# Binder substitutions against a HlyD family secretion protein

The target is a HlyD family secretion protein from Pseudomonadota.

Target sequence: MDWRACSRSPFGPVDVAEVTRGPLAVTIRDEARTRVRDVYLVSAPVAGRLLRVGNRAGERVEAGAVVAVIQPASAVFLDDRSRGESQAAVRAAEAALALARAELEQAESQLAWARTEAQRAETLFASAVASQSALDRARLELRTAAAALDHARAGVSVRQANLEAARVRLVDPSAGSASTRTVSIRAPASGRVLRVLQESEAVVTQGAPLMEIGDPGDIEIVADLLSSDAARVSVGAPVIIDSWGGPPLRGRVRAIEPAGFLKVSALGVEEQRVNVIIDPDDPPAAWRAVGHAYRVEAGVTVWSADSVLRVPVGSLFRDGGRWAVFRVEGGRARLTPVGIGQSDGELTEVRSGLEAGQRVVVYPGQAVSDGGRVRPR

Starting binder sequence: MSERLSELVGRLHDLIERAAAGEDPEEVRREFREVEREVRRLPFEEQHLLRYFIKQVRALLDD

Backbone model:
């Protein structure tokens, strides 16, 4: 049931709203960007002449596939014995990565279970069926599962890095002579080409970016929040993502980066900000139209309740250091002290002093006084 | 891409090669720490692009 402000302002009447019981949520809104979760930059490992790259944006590549070839300015090759040892190291690193990925799958399943259990515990607590202790336990298990997932992801990253390092030591010996020797640049992971940064034959320096590889369907959202706002955010917090060009999408906070950074606002003020990493929390089909590097808005929920007494913020005023409202009773305003709680900017939680169904004056002017007549609209 | 990003990627390629070869590990560790500090000064999006290069060097230096 919504409170309503009357649009007319005849002399004498006041706007009145009903005290309602219902949901209230406090959110922090800020700009965010989408990005592919894991981006592999393919770059020139040595200076030389880049031969034409055949891959185009959107094409699928398999890990280890040749995506670029460089004719180096000087030869960089291993002898046959070192190559055999390097190949064995690649196979060992591949096996370790496969194991780490299996462990990641297990951690993902455990987090999904813990998230469901925490939601059930929240519901049962709100219905007075579960104890505070049971709710606290479910929340702890959720936090533990989230940490375990981050650990498992780091494990995959380490094993991927080891595999990439082992592959860097492999050099294609097929060149034949020093003037025709080439270095094959291989995809560090399976995925799709996100961008091609150097399409033509060119002389490149060491480190020159050539292309980006990743899974365009595996996105995350990065919000940069004020550090004061980020302090109120918990891992697992629900997030609404909108302003991307389609219907609102759901996300969930995965991580809060520990190091803040300075950013200059549009007004020239330095702000300390923190990156918050958000995972999609809808089926993949809902996120299909969302691309890499979209500018979006993220609304991070920092507090919520399903059923609280609520009044418009405009009904509240300070009276002698206490919060109060004018309750409408028998055509008269009654100064009523209230205890308040959280606010979403439009409605404020009332912890004490009012009951559902009572009516309060909205935006009382100085003409409204305790015991004074009021005519509701 | 920034010129600073390309320079850091080139230094990371050098570190990967030197670490894999086992050359002068104390000097490689010192240079890597300097590169890590400079990467943290990049825009957050560019830091993301270098994440796997940094993991590669770290893995080679740690075992």
């Amino acid at each position: 049931m919504d409170w309503r402000a009357c649009s007319r302002s005849p002399f004498g009447p006041v706007d009145v709203a009903e005290v309602t019981r219902g949901p209230l949520a406090v959110t922090i809104r800020d700009e965010a960007r989408t990005r592919v979760r894991d981006v592999y930059l393919v770059s020139a490992p040595v200076a030389g002449r880049l031969l034409r790259v055949g891959n185009r944006a959107g094409e699928r590549v398999e890990a280890g596939a040749v995506v670029a070839v460089i004719q180096p300015a000087s030869a960089v090759f291993l002898d046959d014995r070192s190559r055999g040892e390097s190949q064995a190291a690649v196979r060992a690193a591949e096996a370790a990565l496969a194991l780490a990925r299996a462990e990641l799958e297990q951690a993902e399943s455990q987090l999904a279970w813990a998230r469901t259990e925490a939601q059930r515990a929240e519901t049962l607590f709100a219905s007075a069926v579960a104890s505070q202790s049971a709710l606290d336990r479910a929340r702890l298990e959720l936090r533990t599962a989230a940490a375990a997932l981050d650990h498992a992801r780091a494990g995959v990253s380490v094993r991927q890095a080891n595999l990439e390092a082992a592959r860097v030591r492999l050099v294609d010996p097929s060149a034949g002579s020093a003037s025709t020797r080439t270095v094959s640049i291989r995809a560090p992971a399976s995925g799709r080409v996100l961008r091609v940064l150097q399409e033509s034959e060119a002389v490149v320096t060491q480190g020159a970016p050539l292309m980006e590889i990743g899974d365009p369907g595996d996105i995350e959202i990065v919000a940069d929040l004020l550090s004061s706002d980020a302090a109120r955010v918990s891992v697992g917090a629900p997030v609404i993502i909108d302003s991307w060009g389609g219907p609102p999408l759901r996300g969930r906070v995965r991580a809060i980066e520990p190091a803040g950074f300075l950013k200059v606002s549009a007004l020239g003020v330095e702000e300390q900000r923190v990156n918050v990493i958000i995972d999609p929390d809808d089926p993949p089909a809902a996120w299909r139209a969302v691309g890499h590097a979209y500018r979006v808005e993220a609304g991070v929920t920092v507090w919520s309740a399903d059923s609280v007494l609520r009044v418009p913020v405009g009904s509240l005023f300070r009276d002698g250091g206490r919060w109060a409202v004018f309750r409408v009773e028998g055509g008269r305003a009654r100064l009523t002290p209230v205890g308040i709680g959280q606010s979403d900017g439009e409605l404020t939680e009332v912890r004490s002093g009012l009951e559902a169904g009572q009516r309060v004056v909205v935006y009382p002017g100085q003409a409204v006084s305790d015991g004074g007549r009021v005519r509701p609209r | 891409m920034s010129e600073r990003l390309s320079e850091l990627v080139g230094r990371l390629h050098d570190l990967i090669e030197r670490a894999a070869a086992g050359e002068d590990p104390e000097e490689v560790r010192r240079e890597f720490r300097e590169v890590e500090r400079e990467v943290r000064r990049l825009p957050f999006e560019e830091q993301h692009l270098l994440r796997y290069f940094i993991k590669q060097v770290r893995a080679l230096l740690d075992d």

All structures and outcomes are computed rather than measured, with each effect drawn from a comparison of predicted interfaces.

Design 1. Scoring G10Y suggests poorer binding than the starting binder, which remains the template, the best design so far and the base for the next. G10, in binder helix 1, only grazes Q206 and G207 in a target loop. The tyrosine variant cannot be placed reliably on the target, so its contacts are unknown. A large ring may not fit where the helix passes this loop.

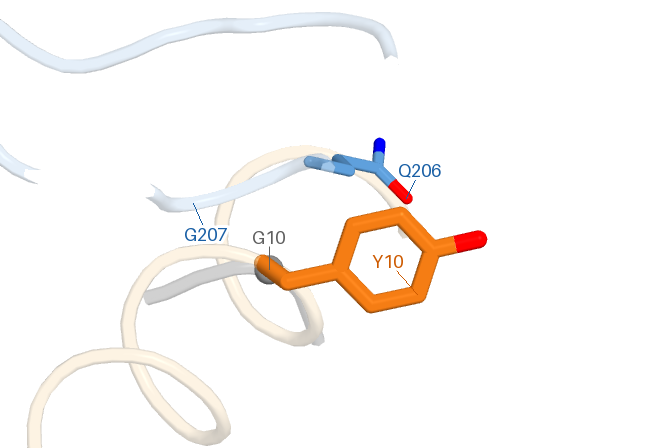
G10Y is laid onto the template's pose beside target Q206 and G207, with the old residue gray, the new side chain orange and target residues blue. These views use one predicted model apiece and draw its polar contacts as dashes; some don't hold up in repeat predictions, and the text doesn't count them.

Design 2. In the D14R variant, predicted recognition of the target is better, and it becomes the template. This helix 1 position hydrogen bonds to target Q206 as either aspartate or arginine, so the contacts do not explain the gain. The longer reach or the positive charge may suit the surroundings better.

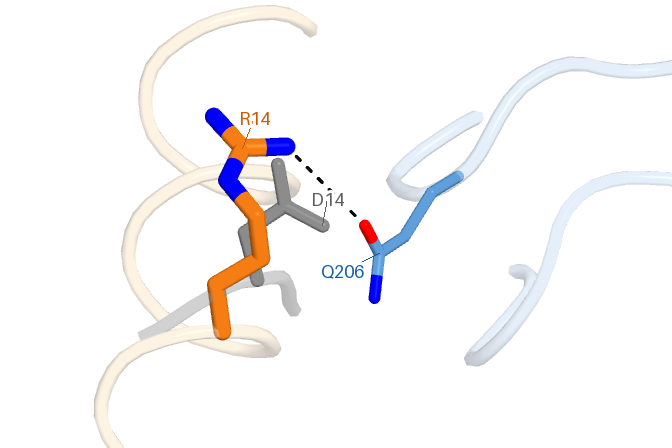
D14R is shown with target Q206.

Design 3. Given L49Y, the binder is expected to fall far short of the template in binding, and the substitution is dropped. L49, in binder helix 3, rests against target V39 and E212, whereas the tyrosine variant has no dependable bound structure. Leucine plausibly fits between the valine and the carbon stem of the glutamate, where a longer, rigid ring would be crowded.

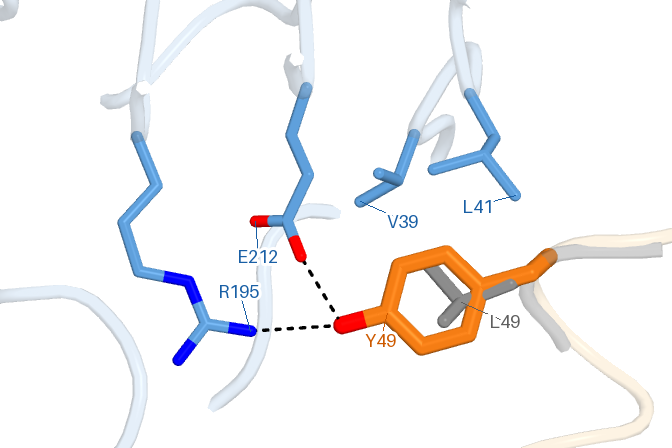
L49Y is shown with target V39, L41, R195 and E212.

Design 4. Taken together, A21G and Y52N are predicted to give tighter binding than the template, and both are carried forward. In binder helix 1, A21 brushes target R169, while G21 makes no consistent contact. In helix 3, Y52 lies against target Y40; N52 keeps that contact and adds a hydrogen bond to the backbone of target V39. Binder H48 meanwhile loses its packing against that valine. A small amide pairing with the loop's backbone is a plausible source of the gain, but neither substitution is tested alone.

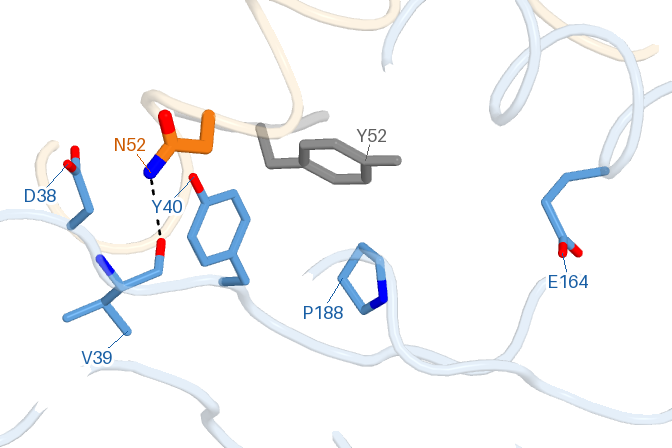
Y52N is shown with target D38, V39, Y40, E164 and P188.

Design 5. As for H13F, the modelled binder ends up binding about as well as before, and the template keeps histidine. H13, in helix 1, hydrogen bonds to target S43 and sits against target A44, P45 and Q206. Phenylalanine gives up the hydrogen bond but touches all four residues, along with target G207. Either the ring matters more than its polarity, or the extra packing offsets the lost bond.

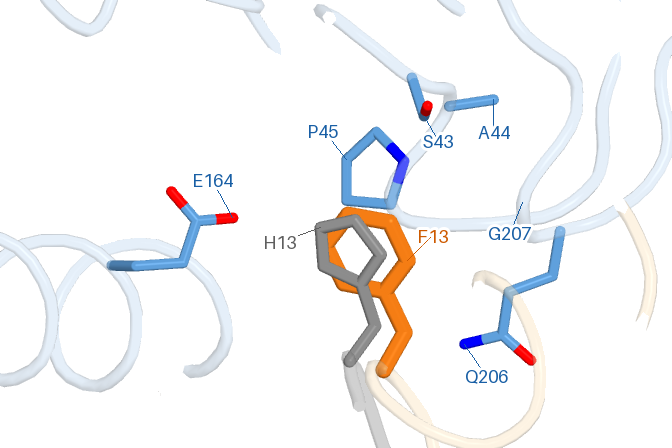
H13F is shown with target S43, A44, P45, E164, Q206 and G207.

Design 6. Scoring E17H with L49H suggests far poorer binding, so neither is kept. In the template, E17 of helix 1 hydrogen bonds to target Q206, and L49 meets target V39 and E212. The variant yields no trustworthy complex. Its two effects cannot be separated, although L49Y already suggests that a ring is a poor replacement for this leucine.

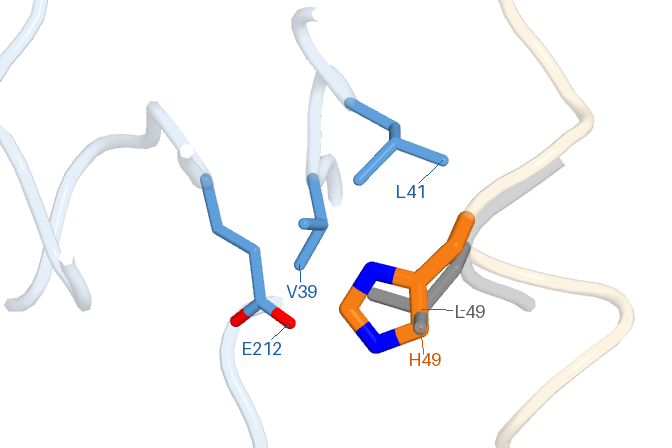
L49H is laid onto the template's pose beside target V39, L41 and E212.

Design 7. In the H48P variant, computed recognition of the target is far poorer, and the template stands. H48, in binder helix 3, leans on target R35 and R37 and hydrogen bonds to the backbone of target V36 and R37. With proline, the binder's placement is uncertain. Proline cannot reproduce the side chain's hydrogen bonds and tends to disrupt helices, and either could account for the loss.

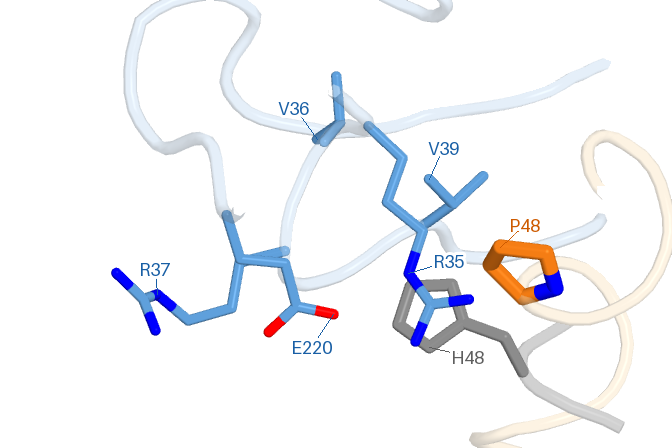
H48P is shown with target R35, V36, R37, V39 and E220.

Design 8. Given R51Y, the design is expected to bind far less well than the template and is set aside. R51, in binder helix 3, forms a salt bridge with target D38 and a hydrogen bond to the backbone of target R37, though it also lies near the positive charge of target R35. No reliable arrangement emerges for the variant. Tyrosine would remove the repulsion but also the salt bridge, which suggests that arginine's favorable contacts outweigh the nearby like charge.

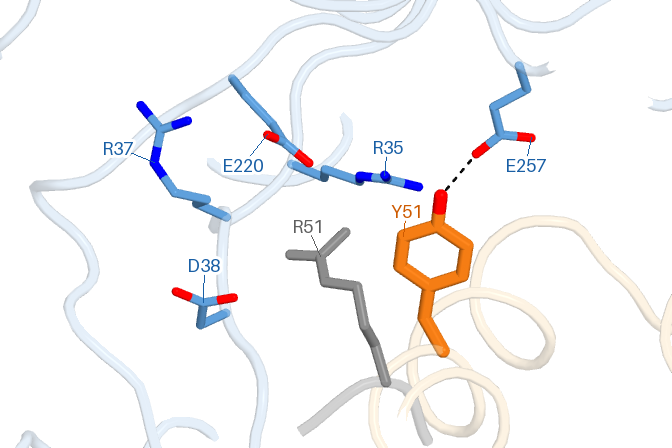
R51Y is shown with target R35, R37, D38, E220 and E257.

Design 9. Taken alone, A20L is predicted to tighten binding, and this variant becomes the template. A20, in binder helix 1, scarcely reaches target A165, whereas leucine settles against A166 and R169 on the same target helix. Elsewhere, binder Q56 gains packing against target N162 and hydrogen bonds to it through both side chain and backbone. The larger nonpolar residue probably fills a gap and may help seat the binder along this helix.

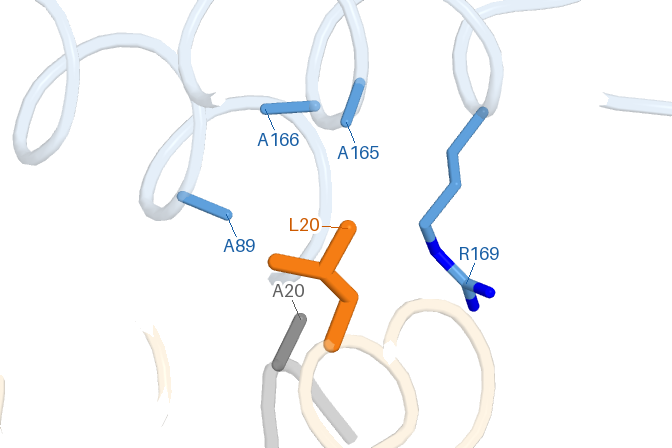
A20L is shown with target A89, A165, A166 and R169.

Design 10. As for E17G, predicted binding ends up about the same, and the template retains E17. The glutamate's hydrogen bond to target Q206 disappears, and the backbone of binder G17 bonds to target R169. One bond may compensate for the other, or neither may contribute much.

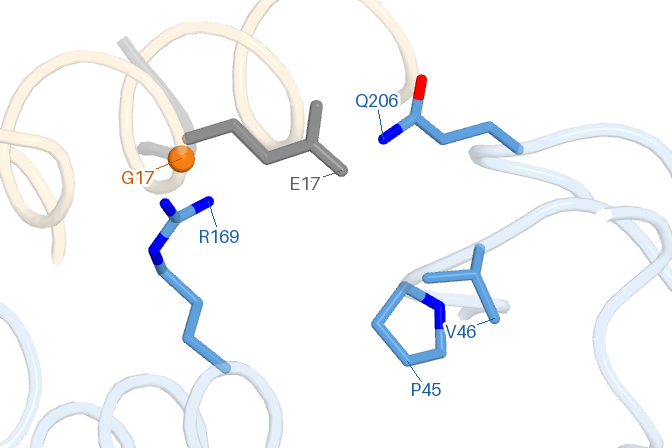
E17G is shown with target P45, V46, R169 and Q206.

Design 11. Scoring E17L suggests essentially unchanged binding, and it is not adopted. Leucine trades the hydrogen bond to target Q206 for nonpolar contact with target A165, while binder R14 comes to rest against target Q206. With glutamate, glycine and leucine performing alike, position 17 appears to depend little on charge or size.

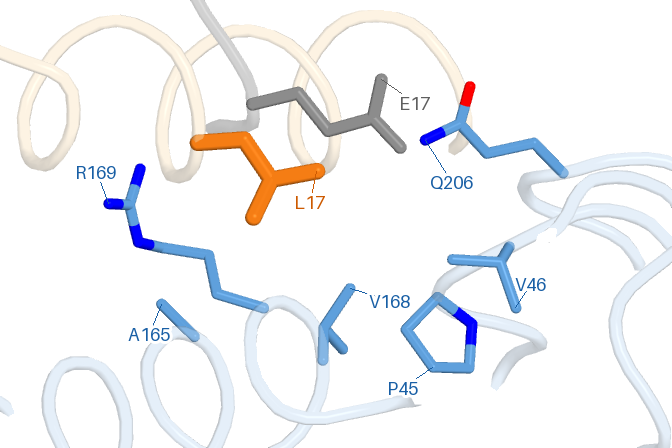
E17L is shown with target P45, V46, A165, V168, R169 and Q206.

Design 12. In the H48Q variant, modelled recognition is far poorer, so histidine stays. In the current template, H48 hydrogen bonds to target R35 as well as to the backbone of target V36 and R37, and it lies against both arginines. The glutamine variant finds no convincing placement. Glutamine suits helices and can form hydrogen bonds, so helix disruption is unlikely to explain both this result and H48P. The shape of the histidine ring and the spacing of its nitrogens seem to matter.

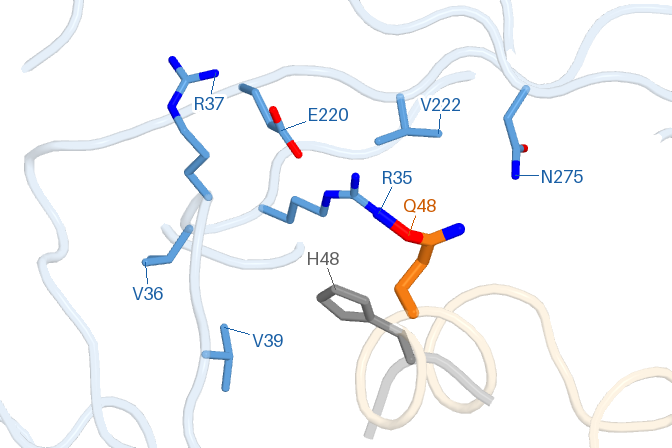
H48Q is shown with target R35, V36, R37, V39, E220, V222 and N275.

Design 13. Given R14P and L49E, the variant is expected to trail the template in binding by a wide margin, and both are discarded. Binder R14 now only skims target Q206, while binder L49 still sits against target V39 and E212. The variant's contacts cannot be read with confidence. Proline could distort helix 1, and glutamate would put a negative charge beside target E212, but the share of each is unknown.

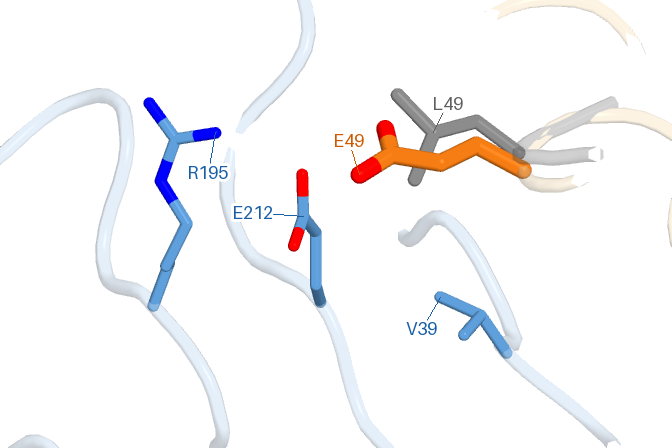
L49E is laid onto the template's pose beside target V39, R195 and E212.

Design 14. Taken as a pair, L49I and F53H are predicted to weaken binding greatly, leaving the template unchanged. Both lie in binder helix 3, where L49 contacts target V39 and E212 and F53 has only marginal contact with target S43. The variant's bound structure is too uncertain to interpret. Isoleucine branches closer to the backbone than leucine and may fit poorly, while histidine could disturb nonpolar packing within the binder. The loss cannot be assigned to either alone.

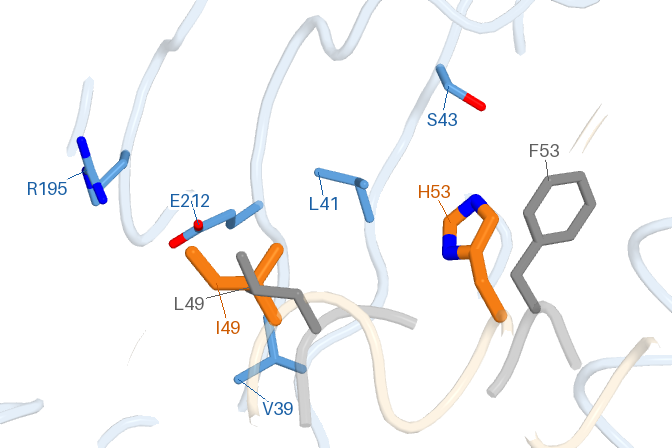
L49I and F53H are shown with target V39, L41, S43, R195 and E212.

Design 15. As for S6L, the binder ends up binding worse in the prediction, and serine is retained. S6, in helix 1, lightly touches target G207 and P209. Leucine presses against target P209, and binder L20 and L49 gain contacts with target N162 and L41, respectively. However, binder L20 loses target R169, and binder Q56 loses both hydrogen bonds to target N162. Added bulk at this end of the helix may shift the binder at the expense of more useful contacts farther away.

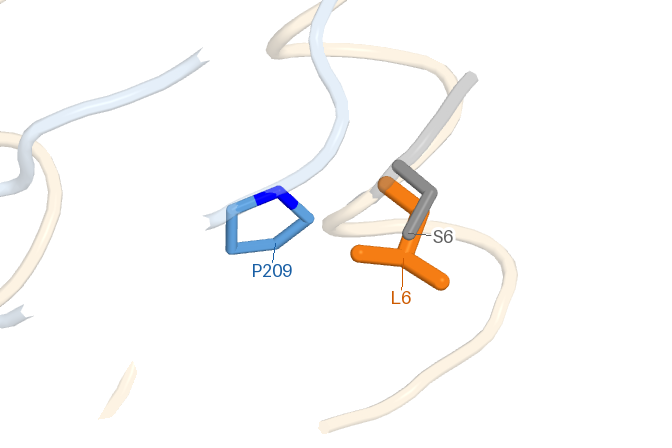
S6L is shown with target P209.

The best design overall is design 9, which carries D14R, A20L, A21G and Y52N. It is predicted to bind far better than the starting binder, and its interface is modelled with confidence.

Final binder sequence: MSERLSELVGRLHRLIERALGGEDPEEVRREFREVEREVRRLPFEEQHLLRNFIKQVRALLDD

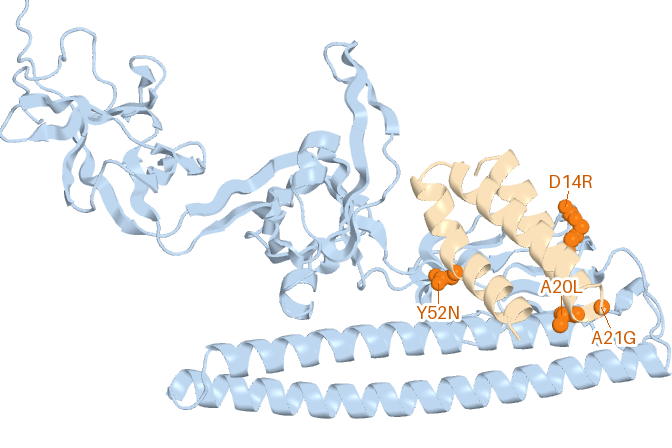
The final complex is shown with the target pale blue, the binder pale orange and the side chains that differ from the start as orange spheres.

The predictions favor a binder whose helix 3 closely matches the target stretch from R35 to Y40. That means histidine at 48 to bond with the target backbone, leucine at 49 against target V39 and E212, and arginine at 51 to pair with target D38. Asparagine at 52 adds another bond to the backbone, although its benefit is seen only together with A21G. On helix 1, the predictions favor arginine over aspartate at 14, and leucine over alanine at 20, where it reaches target A166 and R169 and is accompanied by hydrogen bonds from binder Q56 to target N162. Position 13 accepts histidine or phenylalanine, and position 17 tolerates quite different residues.

Other contacts in the final model are untested by substitution. Binder F44 lies against target R35, V222, E257, N275 and I277, and binder M1 and V9 cover the target patch of L197, G207 and P209. Binder L60 meets target N162, and binder D63 forms a salt bridge with target R159.

The predictions disfavor bulky residues at binder positions 6 and 10, proline or glutamine at 48, and tyrosine at 49 or 51. Histidine, glutamate and isoleucine at 49 also warrant caution, though each appears only alongside a second substitution. Added packing is best judged across the whole modelled interface, since a local gain can come with lost hydrogen bonds elsewhere.